Changes to an antibody Fv against a LysM domain-containing protein

The target is a LysM domain-containing protein from Gualtarvirus; the sequence shown may be one domain of it.

Target sequence: MKILLTDVILNTTIMVESNFIISAMSTDSGTAIRYHTGDDNSATTVVAEPIHYITNACNHEFRVYYVKPGDTLSEIAQVLGVSMSHLIKSNPNIVNPDRIYPMQVLKY

Starting antibody, heavy chain then light chain, each numbered sequentially from its first residue: VH: EVQLVESGGGLVQPGRSLRLSCAASGFTFSSYDMHWVRQAPGKGLEWVSGIFAESDNTGYADSVKGRFTISRDNAKNSLYLQMNSLRAEDTALYYCAKSPYVGGVYRRDFDVWGQGTMVTVSS VL: DIQMTQSPSSVSASVGDRVTITCRATQGLFDEVAWYQQKPGKAPKLLIYAASKLQSGVPSRFSGSGSGTDFTLTISSLQPEDFATYYCQQGLFLPFTFGGGTKVEIK

A model of the two together, with the target as the first chain:
């Protein structure tokens, strides 16, 4: 779904598709986010809304995903709205993309 | 083809004002974020100010906030920096810089720079 | 404000050497880091954006890596024209900030 956020750098409202939000982190200046813009491009900015507003709108925690029994990286990437290559790049500890384990923490 | 040419530098006394200009050509000026970056003699780079095309919002380094004002005139393809209450530590070569807009994304790096205009603040 | 700690401050190397320059941020930046080359008397030139993406017209011996707080510029085989000062820059948090610079000297 589309969510409205207050871009701190631009001082204006931006609209972001919630399943395109790759990651978020709380900072003293607001919530930093990274999101897909299409065609394997991404953008970053800082928004005024607290991180829980963003996670509630997206119905999951952004910065980490706990691997469930039976998950694959490709399925997780689809669920999180990110590319497989982005998910691998965010987790340099993954040597073999076909070997992930339940309760493993994936950053995204 | 893309060019940025700064002007308006010079020697001024502390407490005085100076206005820098940057003439832009070779691109649709109004569509791009524009910045001032300075470099004191023998020192590193310092971002001074930016003006953002999407919203016309402005940003300033803490060292110049309240004293400097960035502006743009899109009809004249020109960027300006009004520098008031100048101090010795404002002595620097002042660059005009452009950020890219590619694939619907406003980037925050500086892909085109001018040659700079020198500001010297001295008694 | 975000501090960008760049190291080393200078390096002396021979043509053909691999040169590595690091930049460390006081706050996570995702990949919002750029690298610039500046030769004496000239304006800076963009080399790398988004931590690892090569700017058009920049030789492939330049590469960038890193994310979060730690970033690296690598020159895989130093050439005589690579004598310059190199700067990292963060573009996520206002005010935008640069590293202190690394001077690369060619023997």
């Amino acid at each position: 779904m589309k969510i409205l956020l207050t871009d701190v750098i631009l001082n204006t409202t931006i609209m972001v598709e919630s399943n395109f939000i790759i990651s978020a982190m709380s900072t003293d200046s607001g919530t930093a986010i990274r999101y897909h813009t299409g065609d394997d491009n991404s953008a970053t900015t800082v928004v005024a809304e607290p991180i829980h507003y963003i996670t509630n709108a997206c119905n999951h925690e952004f910065r980490v995903y706990y691997v469930k029994p039976g998950d694959t990286l490709s399925e997780i990437a689809q669920v999180l709205g990110v590319s497989m290559s982005h998910l691998i790049k965010s987790n340099p500890n993954i040597v073999n993309p076909d070997r992930i384990y339940p309760m493993q923490v994936l950053k995204y | 083809e893309v060019q940025l040419v700064e002007s308006g530098g010079g020697l001024v006394q502390p407490g005085r004002s100076l206005r820098l200009s940057c003439a832009a050509s070779g691109f649709t000026f109004s569509s791009y974020d524009m910045h001032w970056v300075r470099q004191a003699p023998g020192k590193g780079l310092e971002w001074v100010s930016g003006i953002f095309a999407e919203s016309d919002n402005t940003g300033y380094a803490d060292s110049v906030k309240g004293r400097f004002t960035i502006s743009r005139d899109n009809a004249k393809n020109s960027l300006y920096l009004q520098m008031n209450s100048l101090r010795a530590e404002d002595t620097a070569l002042y660059y005009c810089a452009k950020s890219p807009y590619v694939g619907g994304v406003y980037r925050r790096d500086f892909d085109v720079w001018g040659q700079g205009t020198m500001v010297t603040v001295s008694s | 404000d975000i501090q960008m700690t760049q190291s080393p401050s200078s390096v002396s190397a021979s043509v053909g050497d691999r040169v590595t320059i690091t930049c460390r941020a006081t706050q996570g930046l995702f990949d919002e880091v750029a690298w610039y080359q500046q030769k004496p008397g000239k304006a800076p030139k963009l080399l790398i954006y988004a931590a690892s993406k090569l700017q058009s017209g920049v030789p492939s011996r330049f590469s960038g890596s890193g994310s979060g707080t730690d970033f690296t510029l690598t020159i895989s085989s130093l050439q005589p024209e690579d004598f310059a000062t190199y700067y990292c820059q963060q573009g996520l948090f206002l005010p935008f900030t640069f590293g202190g610079g690394t001077k690369v000297e060619i023997k």

Every structure and binding outcome described here was computed, not measured, and would need experiments to confirm it.

1. The first step combined S55D in the heavy chain with L92D in the light chain. Heavy S55, in CDR-H2, hydrogen-bonded to the backbone of the target's L10 and touched L10 and T12. Light L92, in CDR-L3, lay against the target's T44, T45 and V46. The S55D and L92D variant was predicted to lose a great deal of affinity for the target, so the starting design was kept. The model gave no reliable placement for the new side chains. A likely reason is that L92D put a charge where a nonpolar side chain had met the target's V46.

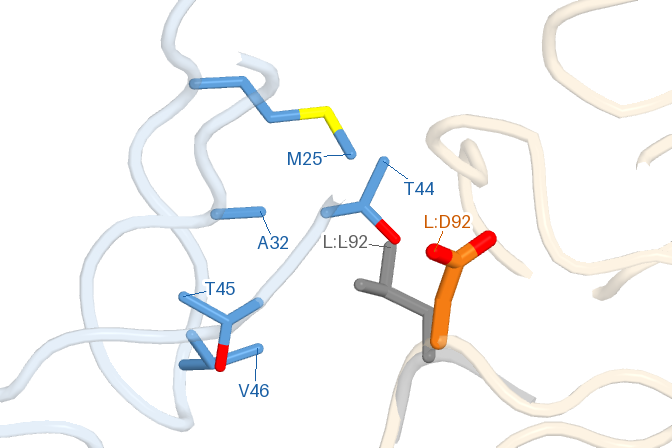
Light L92D near the target's M25, A32, T44, T45 and V46, with the old side chain in gray, the new one in orange and the target in blue; the variant is laid onto the earlier design's pose. Each close-up shows one of several predicted models, with close polar atoms joined by dashes; the text follows the consensus of the predictions, so the two can differ.

2. Next came heavy F52L with light E32Y. Heavy F52, in CDR-H2, covered the target's I9 and L10, while light E32, in CDR-L1, touched the target's T44 and hydrogen-bonded to it. The complex between the target and this variant was modelled as binding far less tightly than the best design so far, which remained the start. No dependable pose emerged, so the new contacts are unknown. Leucine is nonpolar like phenylalanine but has no aromatic ring, which may have weakened the cover over I9 and L10.

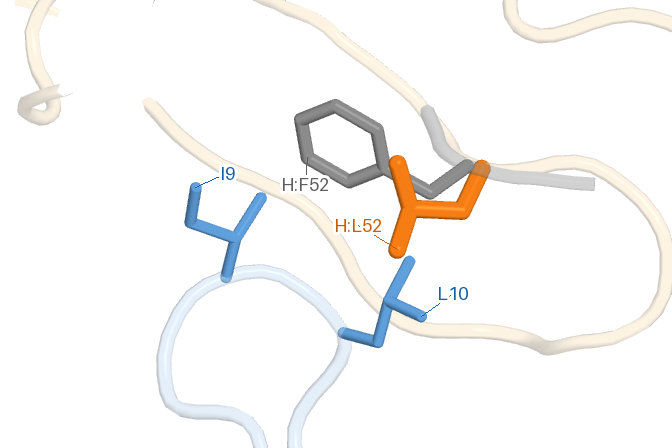
Heavy F52L near the target's I9 and L10, with the variant laid onto the earlier design's pose.

3. This step paired heavy E54V with heavy G103N. E54, in CDR-H2, rested on the target's L10; G103, in CDR-H3, came only marginally near the target's N41. With both changes, the binder's engagement with the target was expected to be enhanced, and the pair was carried forward. V54 still rested on L10, and N103 stayed at the edge of N41. Elsewhere, heavy V105 let go of the target's A43. The gain may reflect the removal of a negative charge beside a nonpolar leucine, though the two changes were not tested apart.

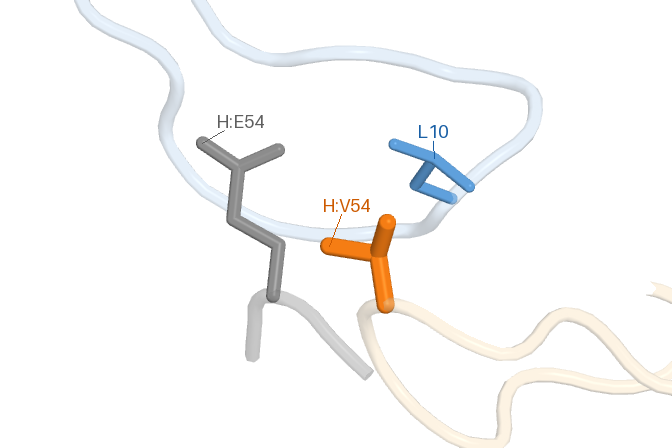
Heavy E54V near the target's L10.

4. Heavy F52L returned, this time with light Q27Y. F52 still covered the target's I9 and L10, and light Q27, in CDR-L1, touched the target's T27. This variant was predicted to lose much of its affinity for the target, and the best design so far did not change. Again the model could not place the altered residues with confidence. F52L had now appeared in two poor pairs, which fits a need for the aromatic ring, but neither pair tested it alone.

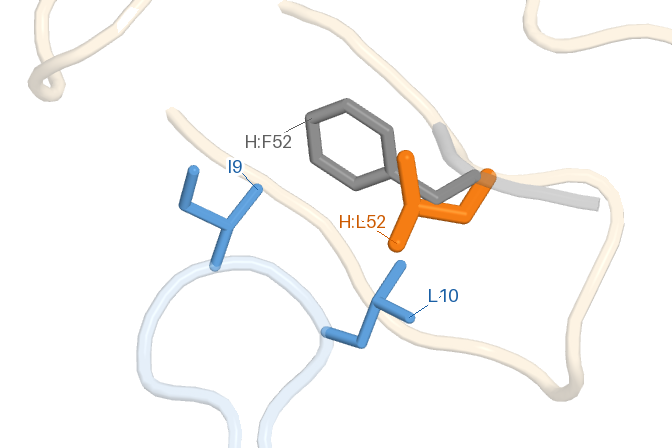
Heavy F52L near the target's I9 and L10, with the variant laid onto the earlier design's pose.

5. Here heavy S31D was joined to heavy V54P. S31, in CDR-H1, had no steady contact with the target, whereas V54 rested on the target's L10. The complex carrying both changes was computed to bind far less tightly than the best design so far, and it was set aside. D31 still made no steady contact, and P54 lost L10. Nearby, heavy F52 also lost L10, S55 lost T12, and R108 lost its hydrogen bond to the backbone of T44. Proline is rigid and may have disturbed the loop.

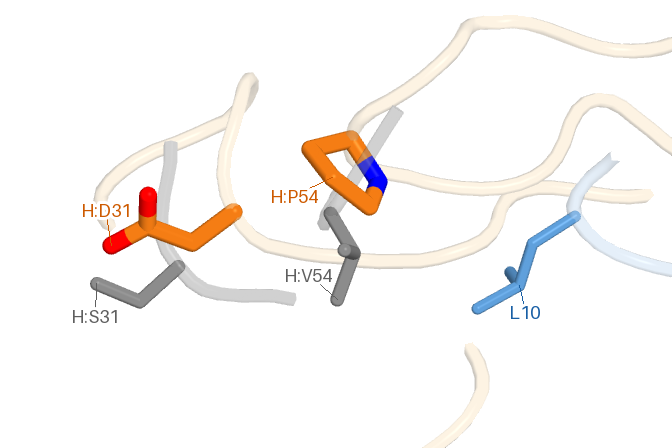
Heavy V54P and S31D, with the target's L10.

6. Two neighbors in CDR-L3 changed together: light F93W and light L94I. F93 touched the target's T27, S29 and V46, and L94 touched its I9. With these changes, engagement with the target was expected to be severely impaired, so neither was kept. W93 did reach the target's V8, I9, S29 and V46, with a hydrogen bond to S29, but I94 lost its hold on I9. Light F30 gained A24 and heavy V105 regained A43, while heavy S55 lost T12, N57 lost N11, and R108 lost its bond to the T44 backbone. The larger tryptophan may have displaced its surroundings; more contacts at one residue did not make a better prediction.

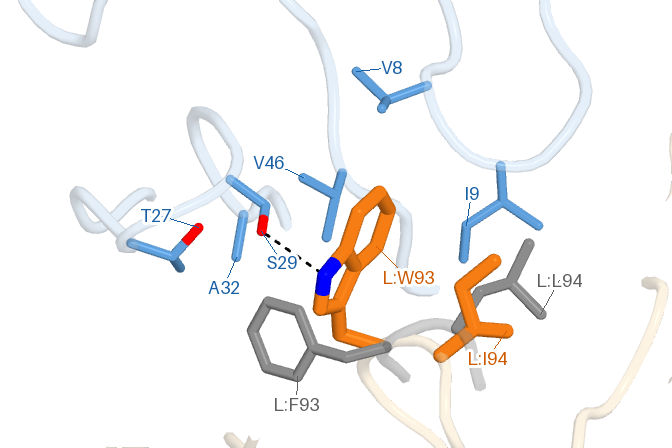
Light F93W and L94I near the target's V8, I9, T27, S29, A32 and V46.

7. The next changes, heavy N103D and heavy V105I, were both in CDR-H3. N103 sat at the margin of the target's N41, and V105 lay against the target's T37. The variant was predicted to keep about the same affinity as the best design so far, so it did not replace it. D103 stayed at the margin of N41, while I105 moved from T37 to N41. Valine and isoleucine are both nonpolar and close in size, which may be why the exchange was tolerated.

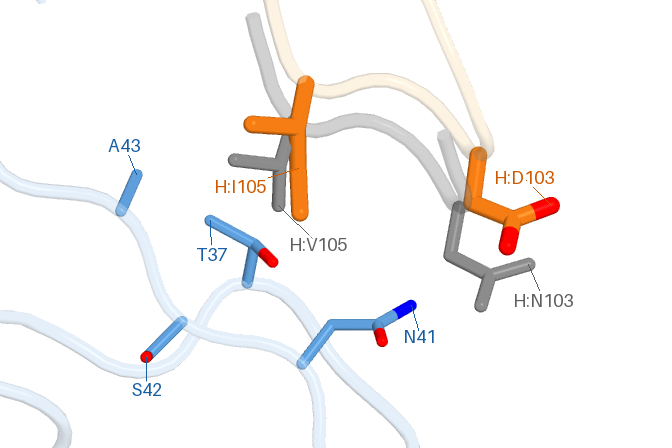
Heavy V105I and N103D near the target's T37, N41, S42 and A43.

8. Heavy V54R was then combined with heavy V102I. V54 rested on the target's L10, and V102, in CDR-H3, had no steady contact with the target. The complex with both changes was modelled as binding more tightly than the best design so far, and it took that place. R54 still touched L10, and I102 remained out of contact. Heavy V105 now met N41 rather than T37, and R108 added a hydrogen bond to the side chain of T44. Arginine has a long carbon chain that can lie along a leucine, but the contacts do not show which change brought the gain.

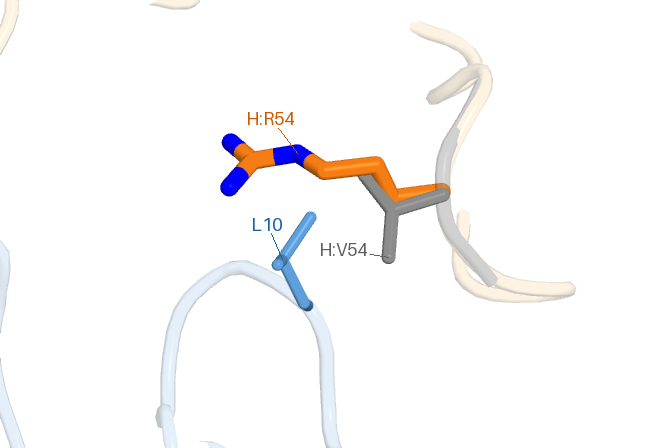
Heavy V54R near the target's L10.

9. Three heavy-chain changes were made at once: D56G in CDR-H2, and S99G and D109A in CDR-H3. None of the three original residues had a steady contact with the target. With all three in place, engagement with the target was expected to be enhanced, and all were carried forward. The new residues made no steady contacts either. Around them, heavy V105 returned to T37 and A43 and left N41, R107 gained a hydrogen bond to N41, and light E32 stopped packing against T44 but kept its hydrogen bond. Any benefit was therefore indirect, and the contacts do not say which change supplied it.

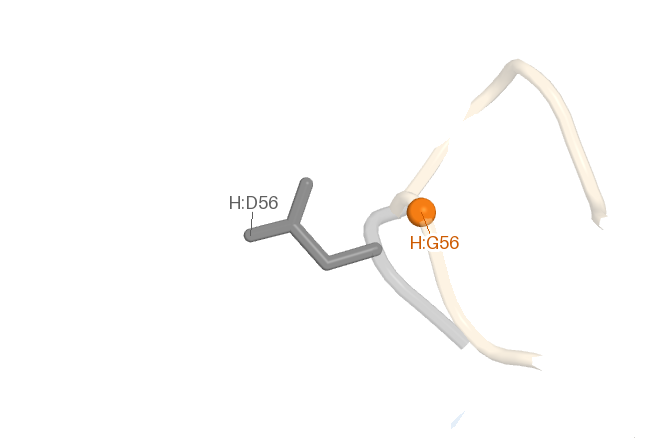
Heavy D56G, with no target residue close enough to be drawn.

10. Heavy V105T and heavy R108W, both in CDR-H3, came next. V105 lay against the target's T37 and A43. R108 touched the target's I9 and hydrogen-bonded to both the backbone and the side chain of T44. This variant was predicted to lose much of its affinity for the target, and the best design so far stood. T105 came only loosely near N41 and S42. W108 kept I9 and the bond to the T44 backbone but lost the bond to the T44 side chain. Light E32 packed on T44 again, yet heavy N103 and R107 both lost their hydrogen bonds to N41. The more polar threonine was probably a poorer partner for A43.

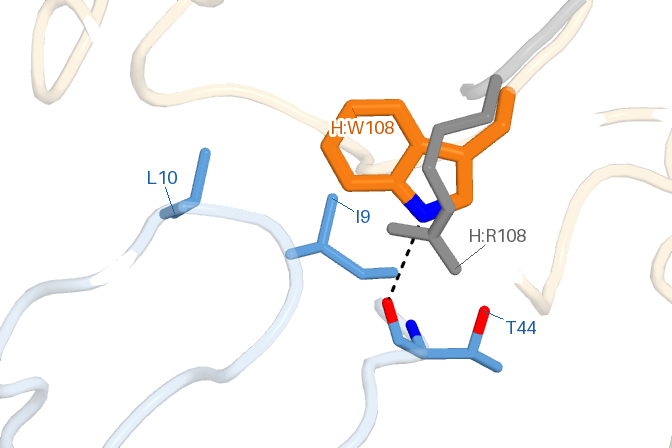
Heavy R108W near the target's I9, L10 and T44, with the old binder laid onto the new pose.

11. This step made heavy F52S and heavy R108D together. F52 covered the target's I9 and L10; R108 touched I9 and held T44 through its two hydrogen bonds. The complex with these changes was computed to bind far less tightly than the best design so far, which was retained. The predicted placement was too uncertain to read new contacts. Serine is small and polar, so it probably could not replace the phenylalanine's nonpolar cover.

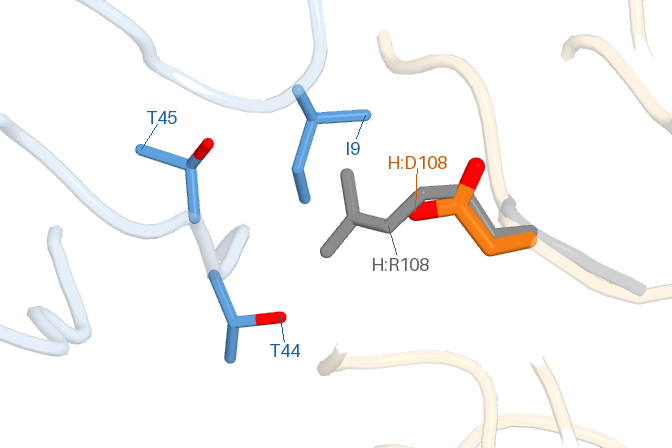
Heavy R108D near the target's I9, T44 and T45, with the variant laid onto the earlier design's pose.

12. Heavy R54H was tried with light F30I. R54 rested on the target's L10. Light F30, in CDR-L1, touched six target residues: S23, M25, A32, I33, R34 and T44. With both changes, engagement with the target was expected to be strongly impaired, and they were dropped. H54 lost L10, and I30 lost S23 and M25 while keeping the other four. Light D31 gained a hydrogen bond to T44, but heavy R108 lost both of its bonds there and light E32 lost its own. Isoleucine is smaller than phenylalanine and has no ring, which fits its narrower reach.

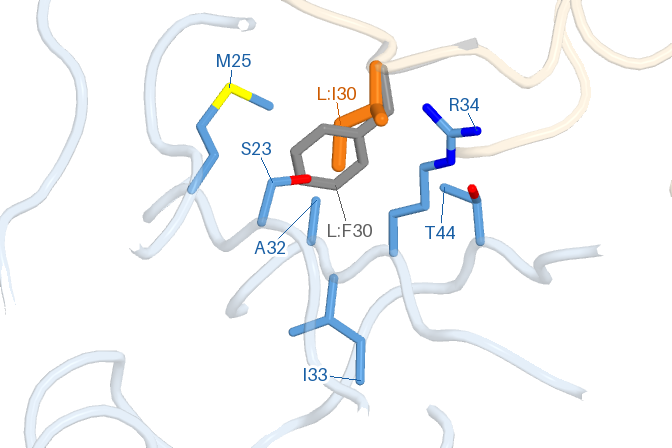
Light F30I near the target's S23, M25, A32, I33, R34 and T44, with the old binder laid onto the new pose.

13. Two light-chain changes followed, E32L and L92P. E32 hydrogen-bonded to the target's T44, and L92 lay against T44, T45 and V46. The variant was predicted to lose much of its affinity for the target, leaving the best design so far in place. No trustworthy pose was available for either new residue. Leucine's side chain cannot form a hydrogen bond, so the one from E32 to T44 was presumably lost.

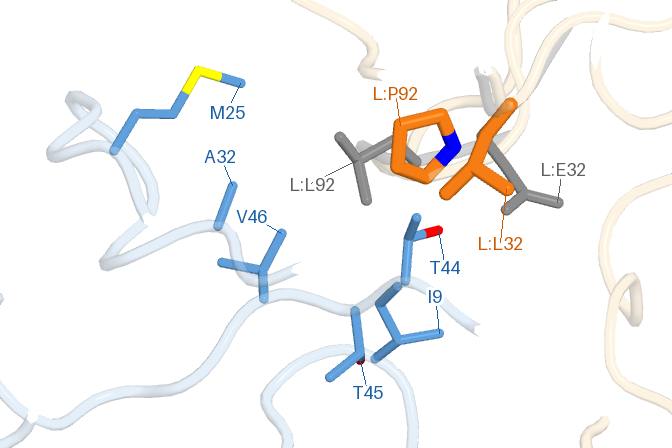
Light L92P and E32L near the target's I9, M25, A32, T44, T45 and V46, with the variant laid onto the earlier design's pose.

14. Heavy V105S was joined to light F30K. V105 touched the target's T37 and A43, and F30 still covered the same six target residues. The complex with this pair was modelled as binding far less tightly than the best design so far, and the pair was rejected. The new side chains could not be placed reliably. Lysine would bring a positive charge close to the target's R34, also positive, so repulsion is a plausible cause.

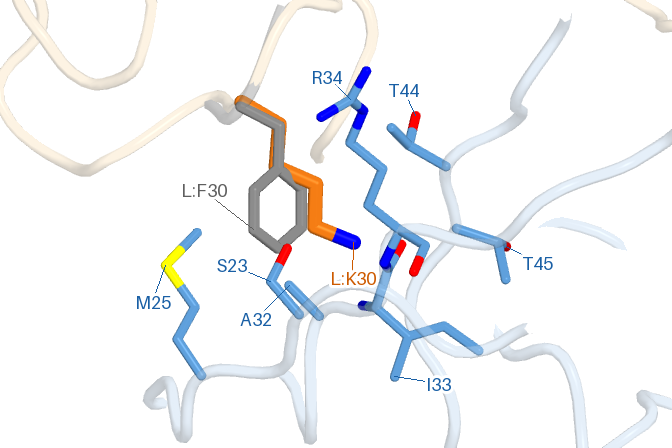
Light F30K near the target's S23, M25, A32, I33, R34, T44 and T45, with the variant laid onto the earlier design's pose.

15. Three heavy-chain changes went in together: R54F, S55I and R108H. R54 touched the target's L10; S55 hydrogen-bonded to the L10 backbone and touched L10 and T12; R108 touched I9 and hydrogen-bonded to T44. With all three, engagement with the target was expected to be badly impaired, and the best design so far was unchanged. The model offered no firm view of the new contacts. Isoleucine's side chain cannot make the hydrogen bond that S55 made, which may be part of the reason.

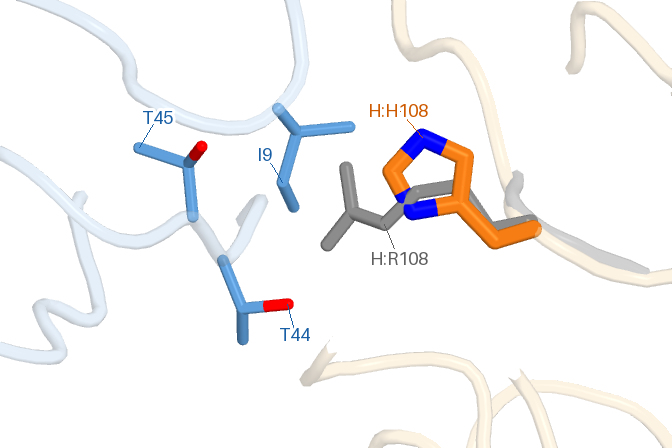
Heavy R108H near the target's I9, T44 and T45, with the variant laid onto the earlier design's pose.

16. Three arginines entered the light chain: D31R, L92R and F93R. D31, in CDR-L1, was only loosely near the target's R34 and T44. L92 lay against T44, T45 and V46, and F93 against T27, S29 and V46. This variant was predicted to lose a great deal of affinity for the target and was not kept. Its pose was too doubtful to interpret. Charge probably suited the surface around V46 poorly, where two nonpolar side chains had been.

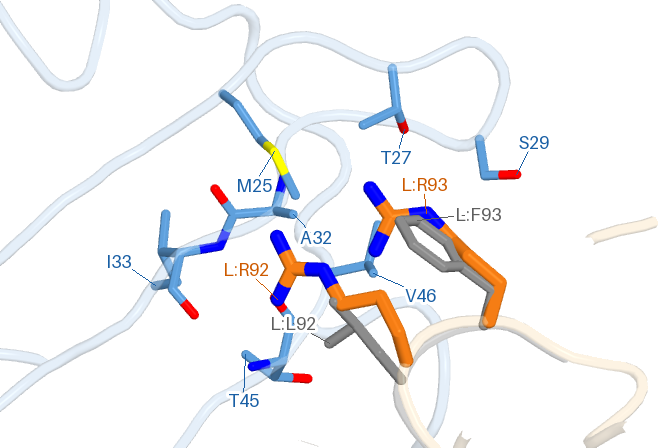
Light F93R and L92R near the target's M25, T27, S29, A32, I33, T45 and V46, with the variant laid onto the earlier design's pose.

17. Heavy N103K was paired with light F30W. The backbone of N103 hydrogen-bonded to the target's N41, and F30 covered S23, M25, A32, I33, R34 and T44. The complex with both changes was computed to bind far less tightly than the best design so far, so that design stayed. No confident contacts could be assigned to K103 or W30. Tryptophan is aromatic too, but larger, and may not have fitted where phenylalanine did.

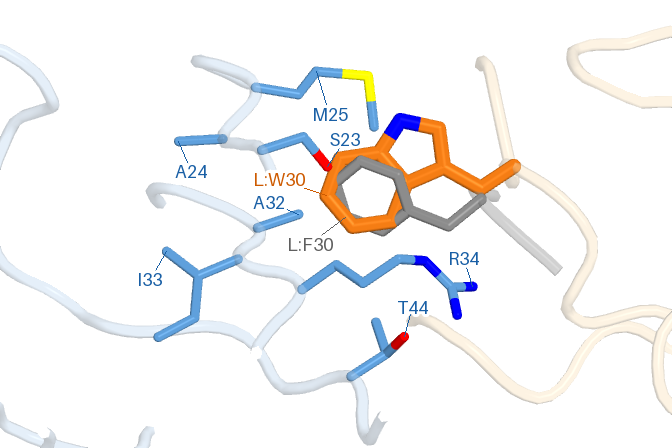
Light F30W near the target's S23, A24, M25, A32, I33, R34 and T44.

The overall best was the design reached at step 9. It differs from the start by six heavy-chain changes: E54R, D56G, S99G, V102I, G103N and D109A. It was predicted to bind far better than the start, with a confidently modelled interface.

Final antibody, heavy chain then light chain: VH: EVQLVESGGGLVQPGRSLRLSCAASGFTFSSYDMHWVRQAPGKGLEWVSGIFARSGNTGYADSVKGRFTISRDNAKNSLYLQMNSLRAEDTALYYCAKGPYINGVYRRAFDVWGQGTMVTVSS VL: DIQMTQSPSSVSASVGDRVTITCRATQGLFDEVAWYQQKPGKAPKLLIYAASKLQSGVPSRFSGSGSGTDFTLTISSLQPEDFATYYCQQGLFLPFTFGGGTKVEIK

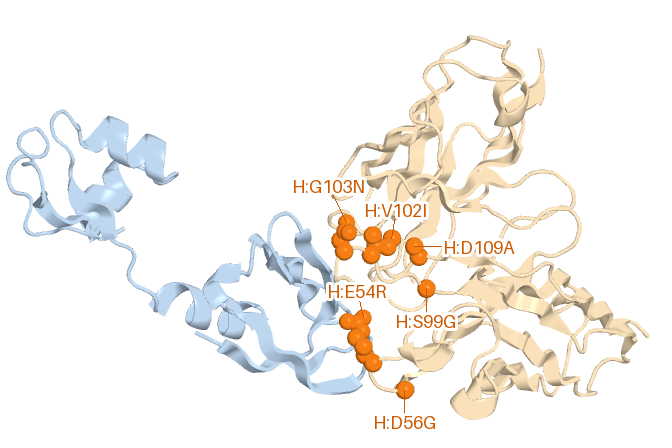
The whole final complex, with the target in pale blue, the binder in pale orange, and the side chains that differ from the start as orange spheres.

What this target wants from a binder, as far as the predictions go, is a nonpolar surface framed by a few well-placed hydrogen bonds. On the heavy chain, they favor phenylalanine at 52 over the target's I9 and L10; leucine and serine there appeared only in poor combinations. At 54, a side chain that keeps touching L10 is favored, with arginine the best found; glutamate ranked lower, and combinations with proline or histidine lost the contact. Serine at 55 and asparagine at 57 supply hydrogen bonds to the backbone of L10 and I9. At 105, a modest nonpolar side chain is favored: isoleucine was tolerated, while threonine and serine came only in poor combinations. Arginines at 107 and 108 bond to N41, S42 and T44, and none of the replacements tried at 108 was in a design that held up.

On the light chain, the predictions favor phenylalanine at 30, glutamate at 32, and nonpolar side chains at 92, 93 and 94. Charge at 30, 92 or 93 is best avoided, as is proline at 92. Size matters as well: tryptophan at 30 or 93 came only in poor combinations. Since nearly every step joined several changes, these are leanings rather than proofs for single positions. The gains at step 9 also show that residues away from the target can matter, even when the contacts do not explain how.